How does a small helical protein take hold of a surface that is greasy in one place and charged in the next? That was the problem posed by this site on a CHAT domain-containing protein from Bacteroidota, where leucines, an isoleucine and aromatic rings lay among serines, glutamates and basic side chains. A partner had to cover the hydrocarbon without leaving polar groups stranded. Every complex described here was a computer model, and every binding outcome was a prediction drawn from it, with nothing measured.

The target sequence: MKGIFCLEGFWYGDHRDKTSMFPVLDLVHRYNKMPFIHHRCATVEEFQFSISRWRNKTFHKKYPLLYLGFHGHPGLIQVGKQTITLDDLASLLEDKCEGVVIHFGCCSTLDIDKRLLQSFMQKTRSVAVMGYKEEVPWLLSSSFEILLLESLSNHPFDSKGVKQIYKQVMEEYGTQARKLDFRFVPNERLHFPRRRVSRPRA

The starting binder, an 83-residue minibinder: DEIEEMIRMFEKMLAKFLKMRKKRRARRRAAEDDEDDDEDDEDAAAAASESSEDDDEEFQELVEAILELIVRLLEMMMEQQQQ

Structure prediction before any mutation:
């Protein structure tokens, strides 16, 4: 069974804040048996440490769904008072995401040029990335994600499987996906050599 | 308690969703076979299309109901964590 590795920020910075992915993950685990790890990160240092632990052990093979629940903007996520760009994240994850799908449970992070997302996936070797292009109410996106996680559990995380996941999402609950401006981008260059060899002559 | 009853209700609705998904996939596979057959396809395709539209409406209503129930369930679960 593929597991979920969830890193989550503090959405509103208040001790009374009820917003957390834990109830979502717990509910999915109850009926779908998906194992999960859930950590909250208040700082970039905590985020970096958790990523380094996940990428350096067999954890990413057991927990191949990397869920990043943070506030976002186009091409970045916010961790505490600081930001992590997709380029920073790609450096942290370089060549470590084979068989991994990355979900940005973040507003607007994926509202960028598709070529930048392909470059990110080529550097990390991730199979697909997904998220939202606009700001979405947390409760609505989290409820949608219950169905999304069920769809993810039914297919292998490879080039064909992620295309089947997206097809299933859009055929079965595409109306809800469109309302959330959900974006799903498979890695088109998964087997393409990443490194460029020499400079052109001129 | 109330949360456990709502979880059971969600599980029943999810089981219905999964059953309808299986039925819809079987119908689409049958439609693909009809496309490969050139004879008398128009009448059979029309009938299958009408049945698929009714199932699609019922399926979408179920999806909306499940999502609504999940929202209520998540609200209750988060509120319980405060206690």
């Amino acid at each position: 069974m593929k597991g979920i590795f969830c890193l989550e920020g503090f959405w509103y910075g208040d001790h009374r804040d009820k917003t957390s992915m834990f109830p979502v993950l717990d509910l999915v685990h109850r009926y779908n048996k998906m194992p999960f790890i859930h950590h909250r990160c208040a700082t970039v240092e905590e985020f970096q440490f958790s990523i380094s632990r996940w990428r350096n052990k067999t954890f990413h093979k057991k927990y191949p769904l990397l869920y990043l629940g943070f506030h976002g903007h186009p091409g970045l996520i916010q961790v505490g008072k600081q930001t992590i760009t997709l380029d920073d994240l790609a450096s942290l994850l370089e060549d470590k995401c084979e068989g991994v799908v990355i979900h940005f449970g973040c507003c607007s992070t994926l509202d960028i040029d598709k070529r930048l997302l392909q470059s990110f996936m080529q550097k990390t070797r991730s199979v697909a990335v997904m998220g939202y292009k606009e700001e979405v109410p947390w409760l609505l996106s989290s409820s949608f994600e219950i169905l999304l996680l069920e769809s993810l559990s039914n297919h292998p995380f490879d080039s064909k499987g992620v295309k089947q996941i997206y097809k299933q999402v859009m055929e079965e609950y595409g109306t809800q996906a469109r309302k959330l401006d959900f974006r799903f981008v498979p890695n088109e260059r998964l087997h393409f050599p990443r490194r460029r060899v020499s400079r052109p002559r001129a | 308690d109330e949360i456990e009853e709502m979880i059971r209700m969600f599980e029943k609705m999810l089981a219905k969703f999964l059953k309808m998904r299986k039925k819809r996939r079987a119908r689409r596979r049958a439609a693909e076979d009809d496309e490969d057959d050139d004879e008398d396809d128009e009448d059979a395709a029309a009938a299958a299309s009408e049945s698929s539209e009714d199932d699609d409406e019922e399926f979408q209503e179920l999806v909306e109901a499940i999502l609504e129930l999940i929202v209520r369930l998540l609200e209750m679960m988060m509120e319980q964590q405060q206690q």

The binder approached with two helices. The first ran past the target's Arg30 and Tyr31 toward its Glu150, Glu171 and Glu172, while the second lay along the target's Pro23, Leu27, Ser143 and Ile146. Each variant made one change to the template, meaning the best design so far, and was compared with it.

We begin near the binder's C-terminus, where Gln82 to Glu left predicted affinity about the same. Both side chains rested against the target's Lys18, and the new negative charge formed no salt bridge with it.

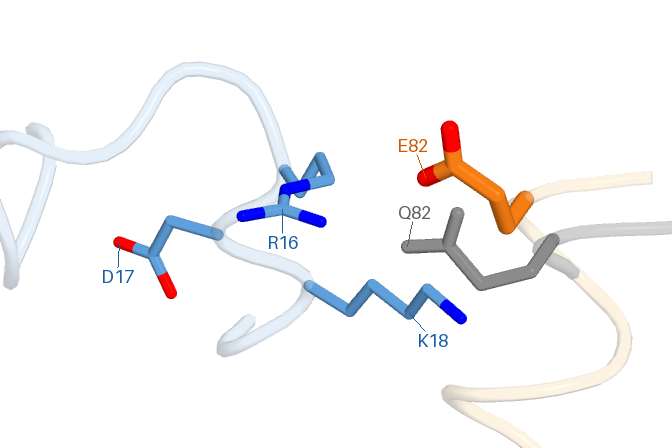
Gln82 to Glu beside the target's Arg16, Asp17 and Lys18, with the old side chain gray, the new one orange and target residues blue. In every panel, a dashed line is a polar contact in that particular model; the text follows the consensus of the predictions, so the two can differ.

Leu74 to Trp, in the second helix, was predicted to weaken binding greatly. Leucine had nestled against the target's Pro23, Val24 and Ser142. The indole kept Pro23 and Val24 but traded Ser142 for Leu139 and Ile146, and the binder's Glu4 and Ile7 lost hold of the target's Arg30. I would infer that the ring was too bulky and shifted the whole binder.

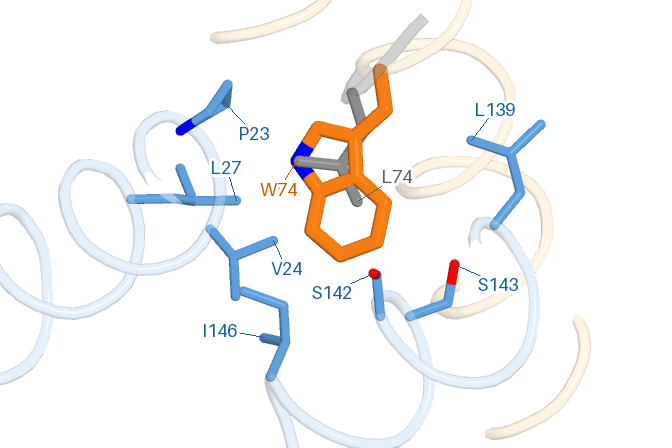
Leu74 to Trp among the target's Pro23, Val24, Leu27, Leu139, Ser142, Ser143 and Ile146.

With Glu64 to Met, earlier in that helix, the modelled interaction held steady. A hydrogen bond to the target's Gln176 gave way to packing against the same residue, apparently an even exchange.

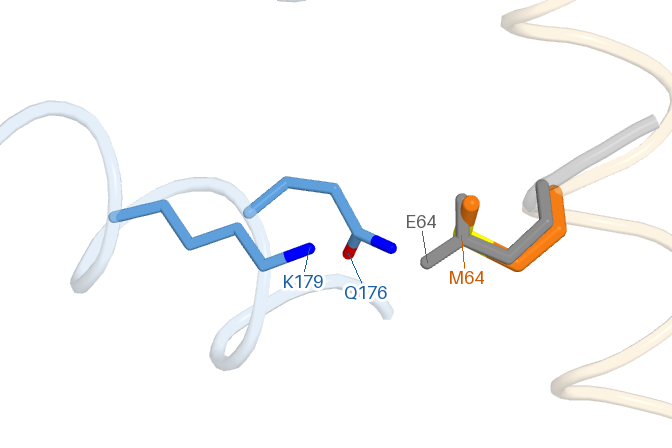
Glu64 to Met near the target's Gln176 and Lys179.

Back in the tail, Gln82 to Val made no real difference to predicted binding. Valine leaned on the target's Lys18 as glutamine had, so that contact seemed not to need an amide.

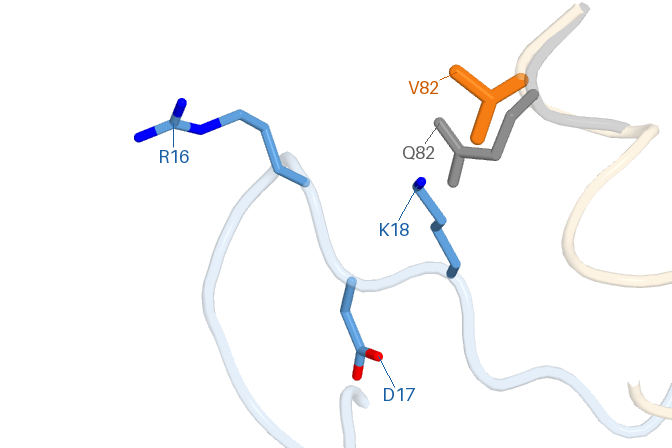
Gln82 to Val beside the target's Arg16, Asp17 and Lys18.

Ile70 to Leu, in the middle of the second helix, gave higher predicted affinity, and this variant became the template. Both isomers packed against the target's Ser143 and Ile146, but now the backbone of the binder's Val71 also made a hydrogen bond to Ser143. Leucine branches one carbon farther from the backbone and suits a helix better, which may have let the helix settle more closely.

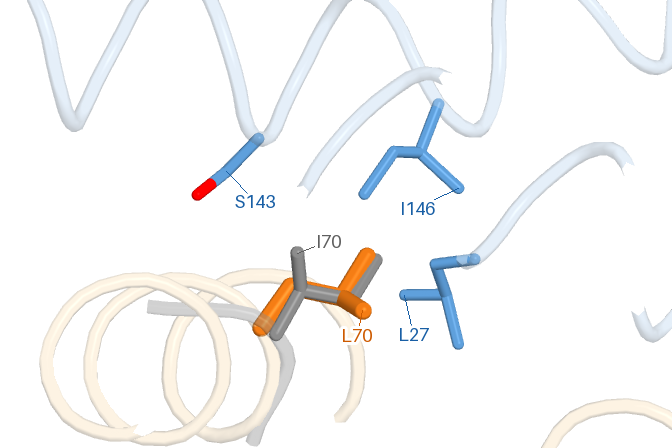
Ile70 to Leu with the target's Leu27, Ser143 and Ile146.

Gln82 to Glu was then tried on this new template, and predicted affinity was essentially unchanged. Glutamine had touched the target's Lys18, whereas glutamate found no lasting partner, suggesting that the original contact was worth little.

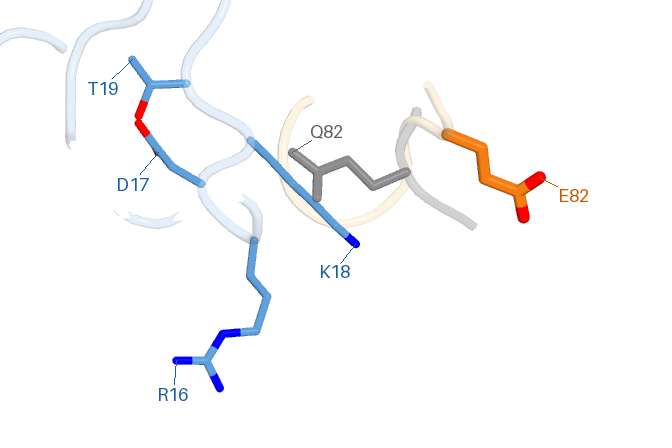
Gln82 to Glu near the target's Arg16, Asp17, Lys18 and Thr19.

When the change was Leu67 to Gln, the modelled interaction got weaker. From the second helix, leucine had spanned the target's Ser143, Leu147 and Gln176. Glutamine kept only Ser143 and hydrogen-bonded to it, while the bond from the binder's Val71 backbone to that serine disappeared. The new polar contact probably could not repay the lost hydrophobic cover.

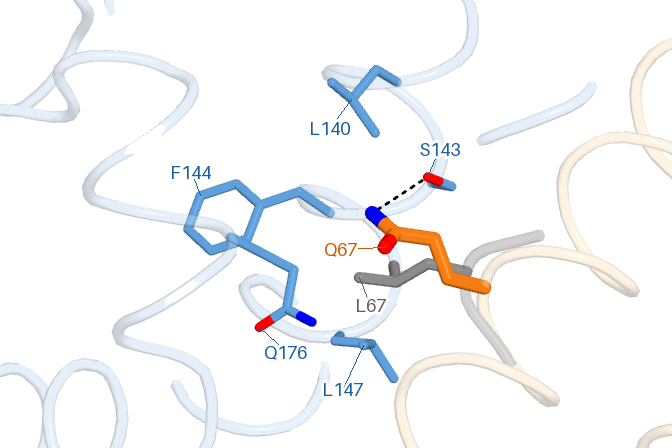
Leu67 to Gln among the target's Leu140, Ser143, Phe144, Leu147 and Gln176.

Over on the first helix, Glu11 to Val had little effect on predicted affinity. Glutamate had no consistent contact in this template, and valine touched the target's Tyr31 to no evident benefit.

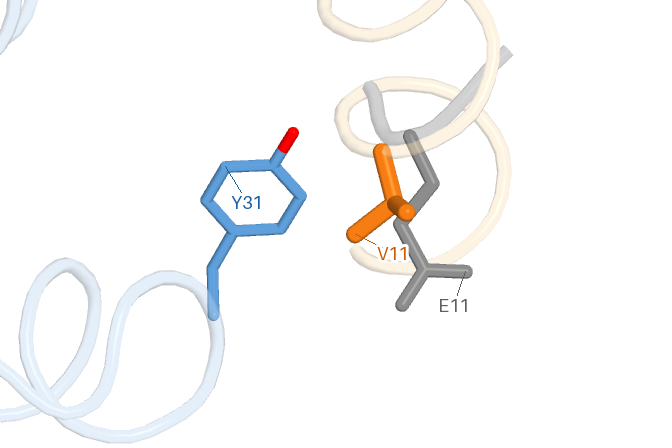
Glu11 to Val beside the target's Tyr31.

Glu11 to Lys reversed the charge there, and modelled binding stayed about level. Lysine, too, lay against the target's Tyr31. With acidic, hydrophobic and basic side chains all faring alike, this looked like a permissive position.

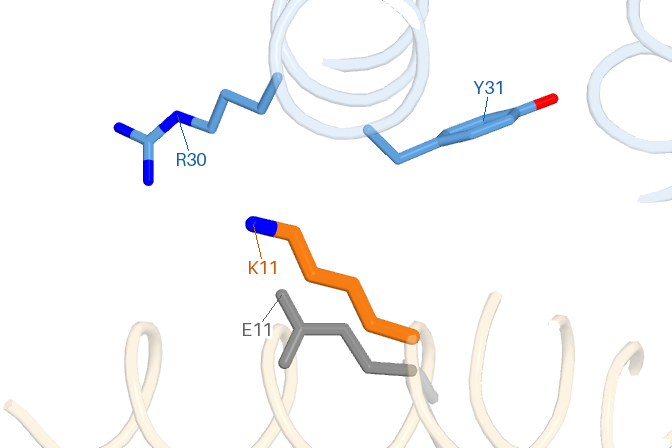
Glu11 to Lys near the target's Arg30 and Tyr31.

Farther along that helix, Arg28 to Asn was predicted to be roughly neutral. Arginine had formed a salt bridge with the target's Glu171, which the shorter asparagine only grazed. That bridge may have been dispensable, or a new one between the binder's Glu32 and the target's Lys167 may have compensated.

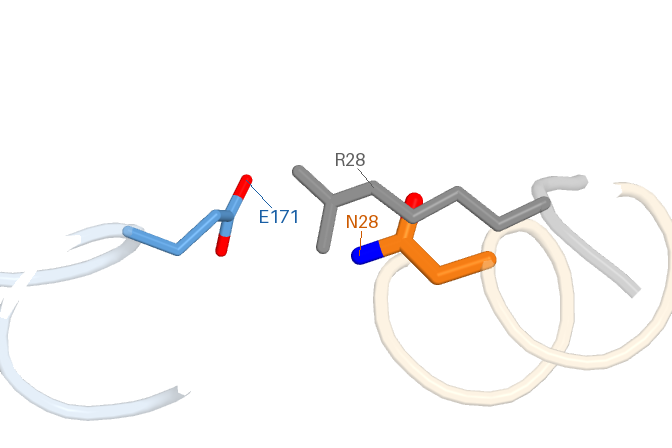
Arg28 to Asn beside the target's Glu171.

Phe59 to Trp, early in the second helix, left the modelled interaction much as it was. Phenylalanine had rested on the target's Glu172. Tryptophan added a hydrogen bond to that residue's backbone and reached Tyr173, but the binder's Arg21 lost its salt bridge to Glu172, so gains and losses perhaps cancelled.

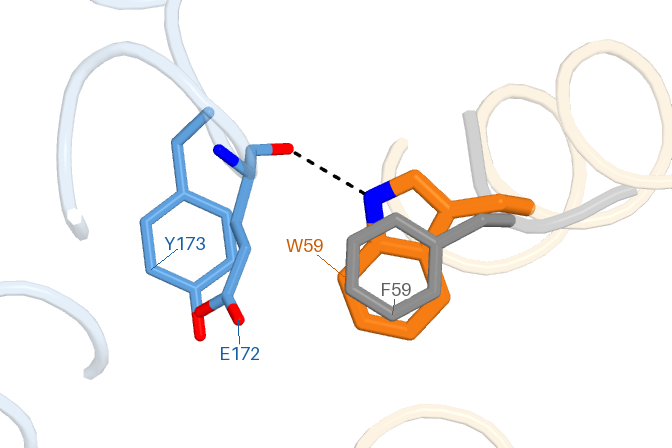
Phe59 to Trp with the target's Glu172 and Tyr173.

For Leu70 to Phe, predicted affinity was lower. The ring kept leucine's contacts with the target's Ser143 and Ile146 and extended to Leu147, while the binder's Arg21 again parted from the target's Glu172. Touching more of the target did not help, possibly because a rigid ring fitted this spot poorly.

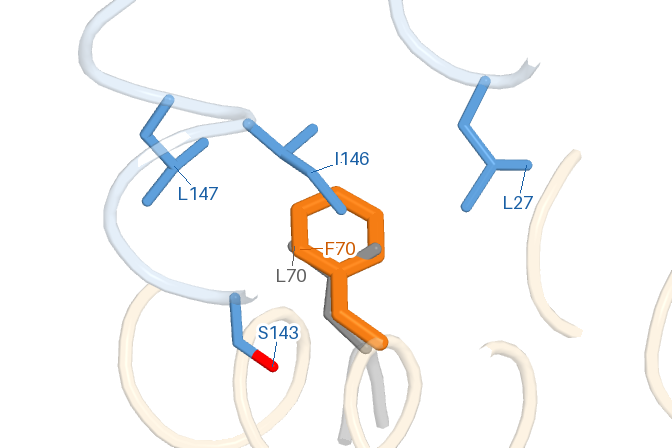
Leu70 to Phe among the target's Leu27, Ser143, Ile146 and Leu147.

Phe10 to Tyr, in the first helix, produced no appreciable shift in predicted binding. The ring stayed on the target's Tyr31 but left Leu27. The binder's Met77 picked up that leucine, which may have made good the loss.

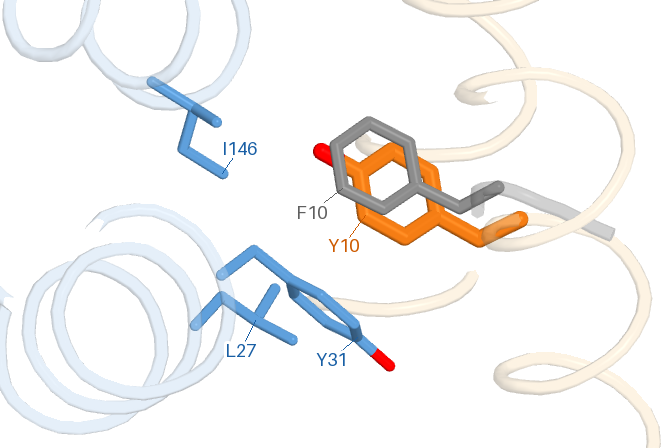
Phe10 to Tyr with the target's Leu27, Tyr31 and Ile146.

One turn earlier, Ile7 to Phe gave a predicted affinity comparable to the template's. Isoleucine had packed against the target's Arg30, and phenylalanine reached Leu27 as well. There seemed to be room for a ring, but no reward for it.

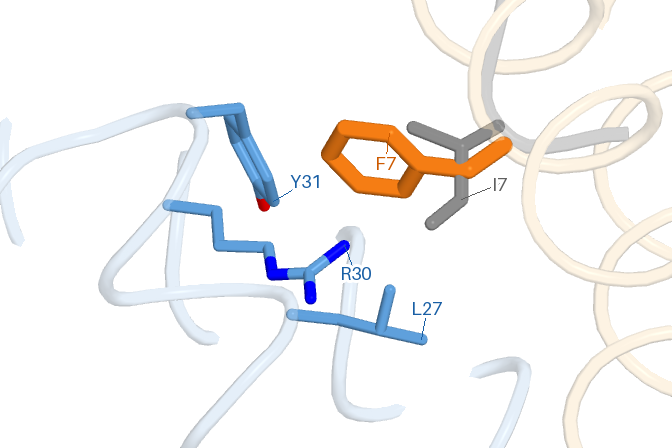
Ile7 to Phe near the target's Leu27, Arg30 and Tyr31.

Arg21 to Glu, also in the first helix, made the modelled interaction much weaker. Arginine had formed salt bridges with the target's Glu150 and Glu172. The variant could not be placed on the target reliably, so its contacts could not be read, but repulsion between neighbouring carboxylates was the likely cause.

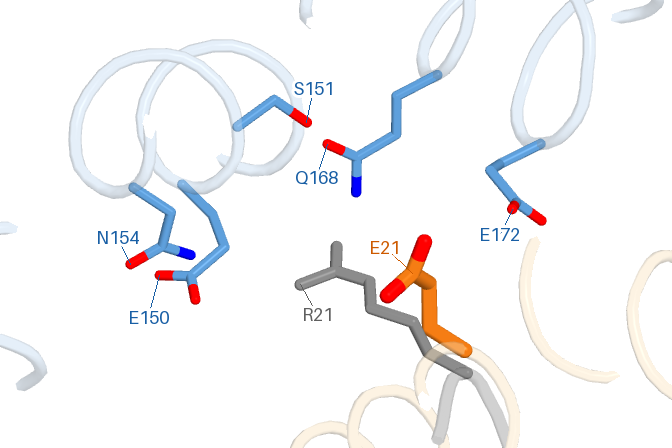
Arg21 to Glu with the target's Glu150, Ser151, Asn154, Gln168 and Glu172.

Leu70 to Met was predicted to weaken binding. Methionine retained the target's Ser143 and Ile146 and gained Leu27, while the binder's Phe10 lost Leu27 and its Arg21 lost Glu172. Similar losses had been tolerated in other variants, so the contacts did not fully explain this. Since isoleucine, phenylalanine and methionine all trailed leucine, shape probably mattered more than hydrophobicity alone.

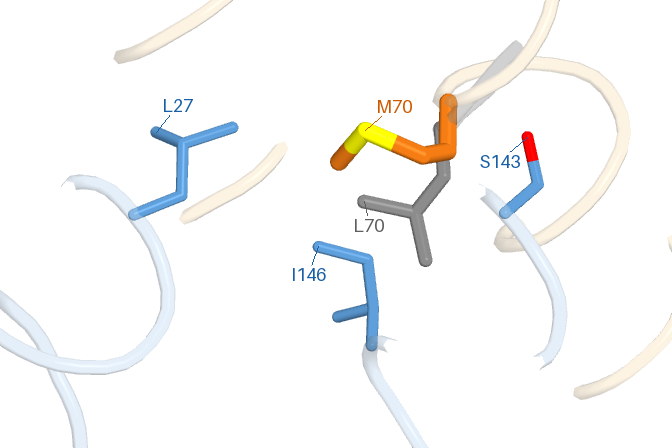
Leu70 to Met with the target's Leu27, Ser143 and Ile146.

With Gln82 to Trp, the modelled interaction got stronger, and the change was kept. Glutamine had lain against the target's Lys18, but tryptophan packed on Phe22 and hydrogen-bonded to Asp26. The binder's Glu79 now formed a salt bridge with Lys18, and its Met77 and Met78 gained the target's Leu27 and Leu139, respectively. An indole offers a broad nonpolar face together with a hydrogen-bond donor, which plausibly explains why it could use a patch that glutamate and valine had not.

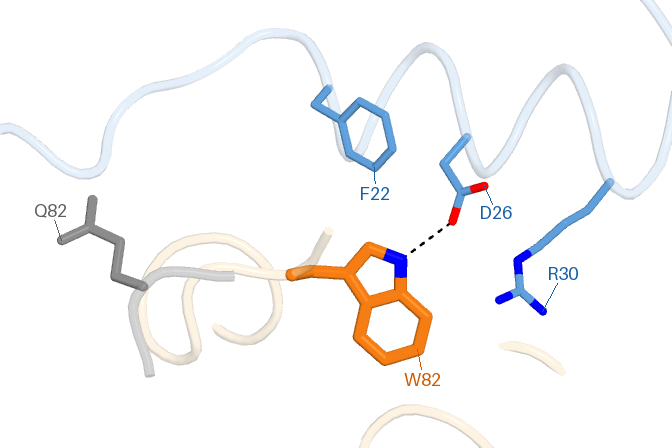
Gln82 to Trp near the target's Phe22, Asp26 and Arg30, with the old binder laid onto the new pose.

That variant was the best overall. It carried just Ile70 to Leu and Gln82 to Trp, yet its predicted affinity was far higher than the starting binder's, and its interface was modelled with confidence.

The final sequence: DEIEEMIRMFEKMLAKFLKMRKKRRARRRAAEDDEDDDEDDEDAAAAASESSEDDDEEFQELVEAILELLVRLLEMMMEQQWQ

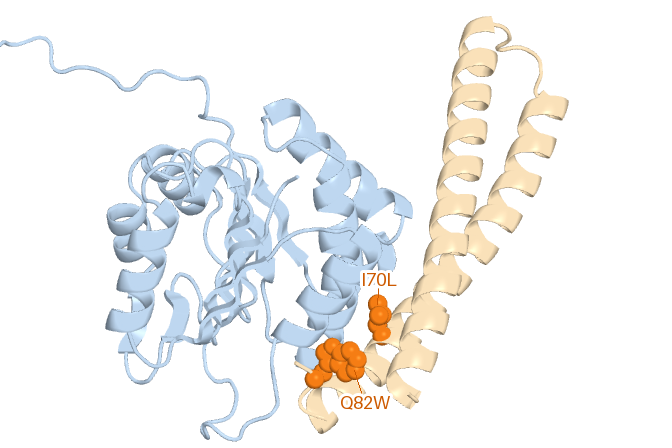
The whole final complex, with the target pale blue, the binder pale orange and the side chains that differ from the start as orange spheres.

So what did this target want from a binder? The predictions favored leucines along the second helix: Leu67 over the target's Ser143 and Leu147, Leu70 against its Ser143 and Ile146, and Leu74 beside its Pro23 and Val24. They favored arginine at binder position 21, facing the target's Glu150 and Glu172, and tryptophan at 82, reaching its Phe22 and Asp26. Binder positions 7, 10, 11, 28, 59 and 64 tolerated the changes tried without gaining from them.

Above all, the predictions argued against an acid at 21 and an indole at 74, and also against a polar amide at 67 or trading leucine at 70 for isoleucine, phenylalanine or methionine. Extra contacts alone often brought no predicted gain. The models favored a closely fitted aliphatic core, a positive charge facing the acidic patch and an aromatic anchor in the tail.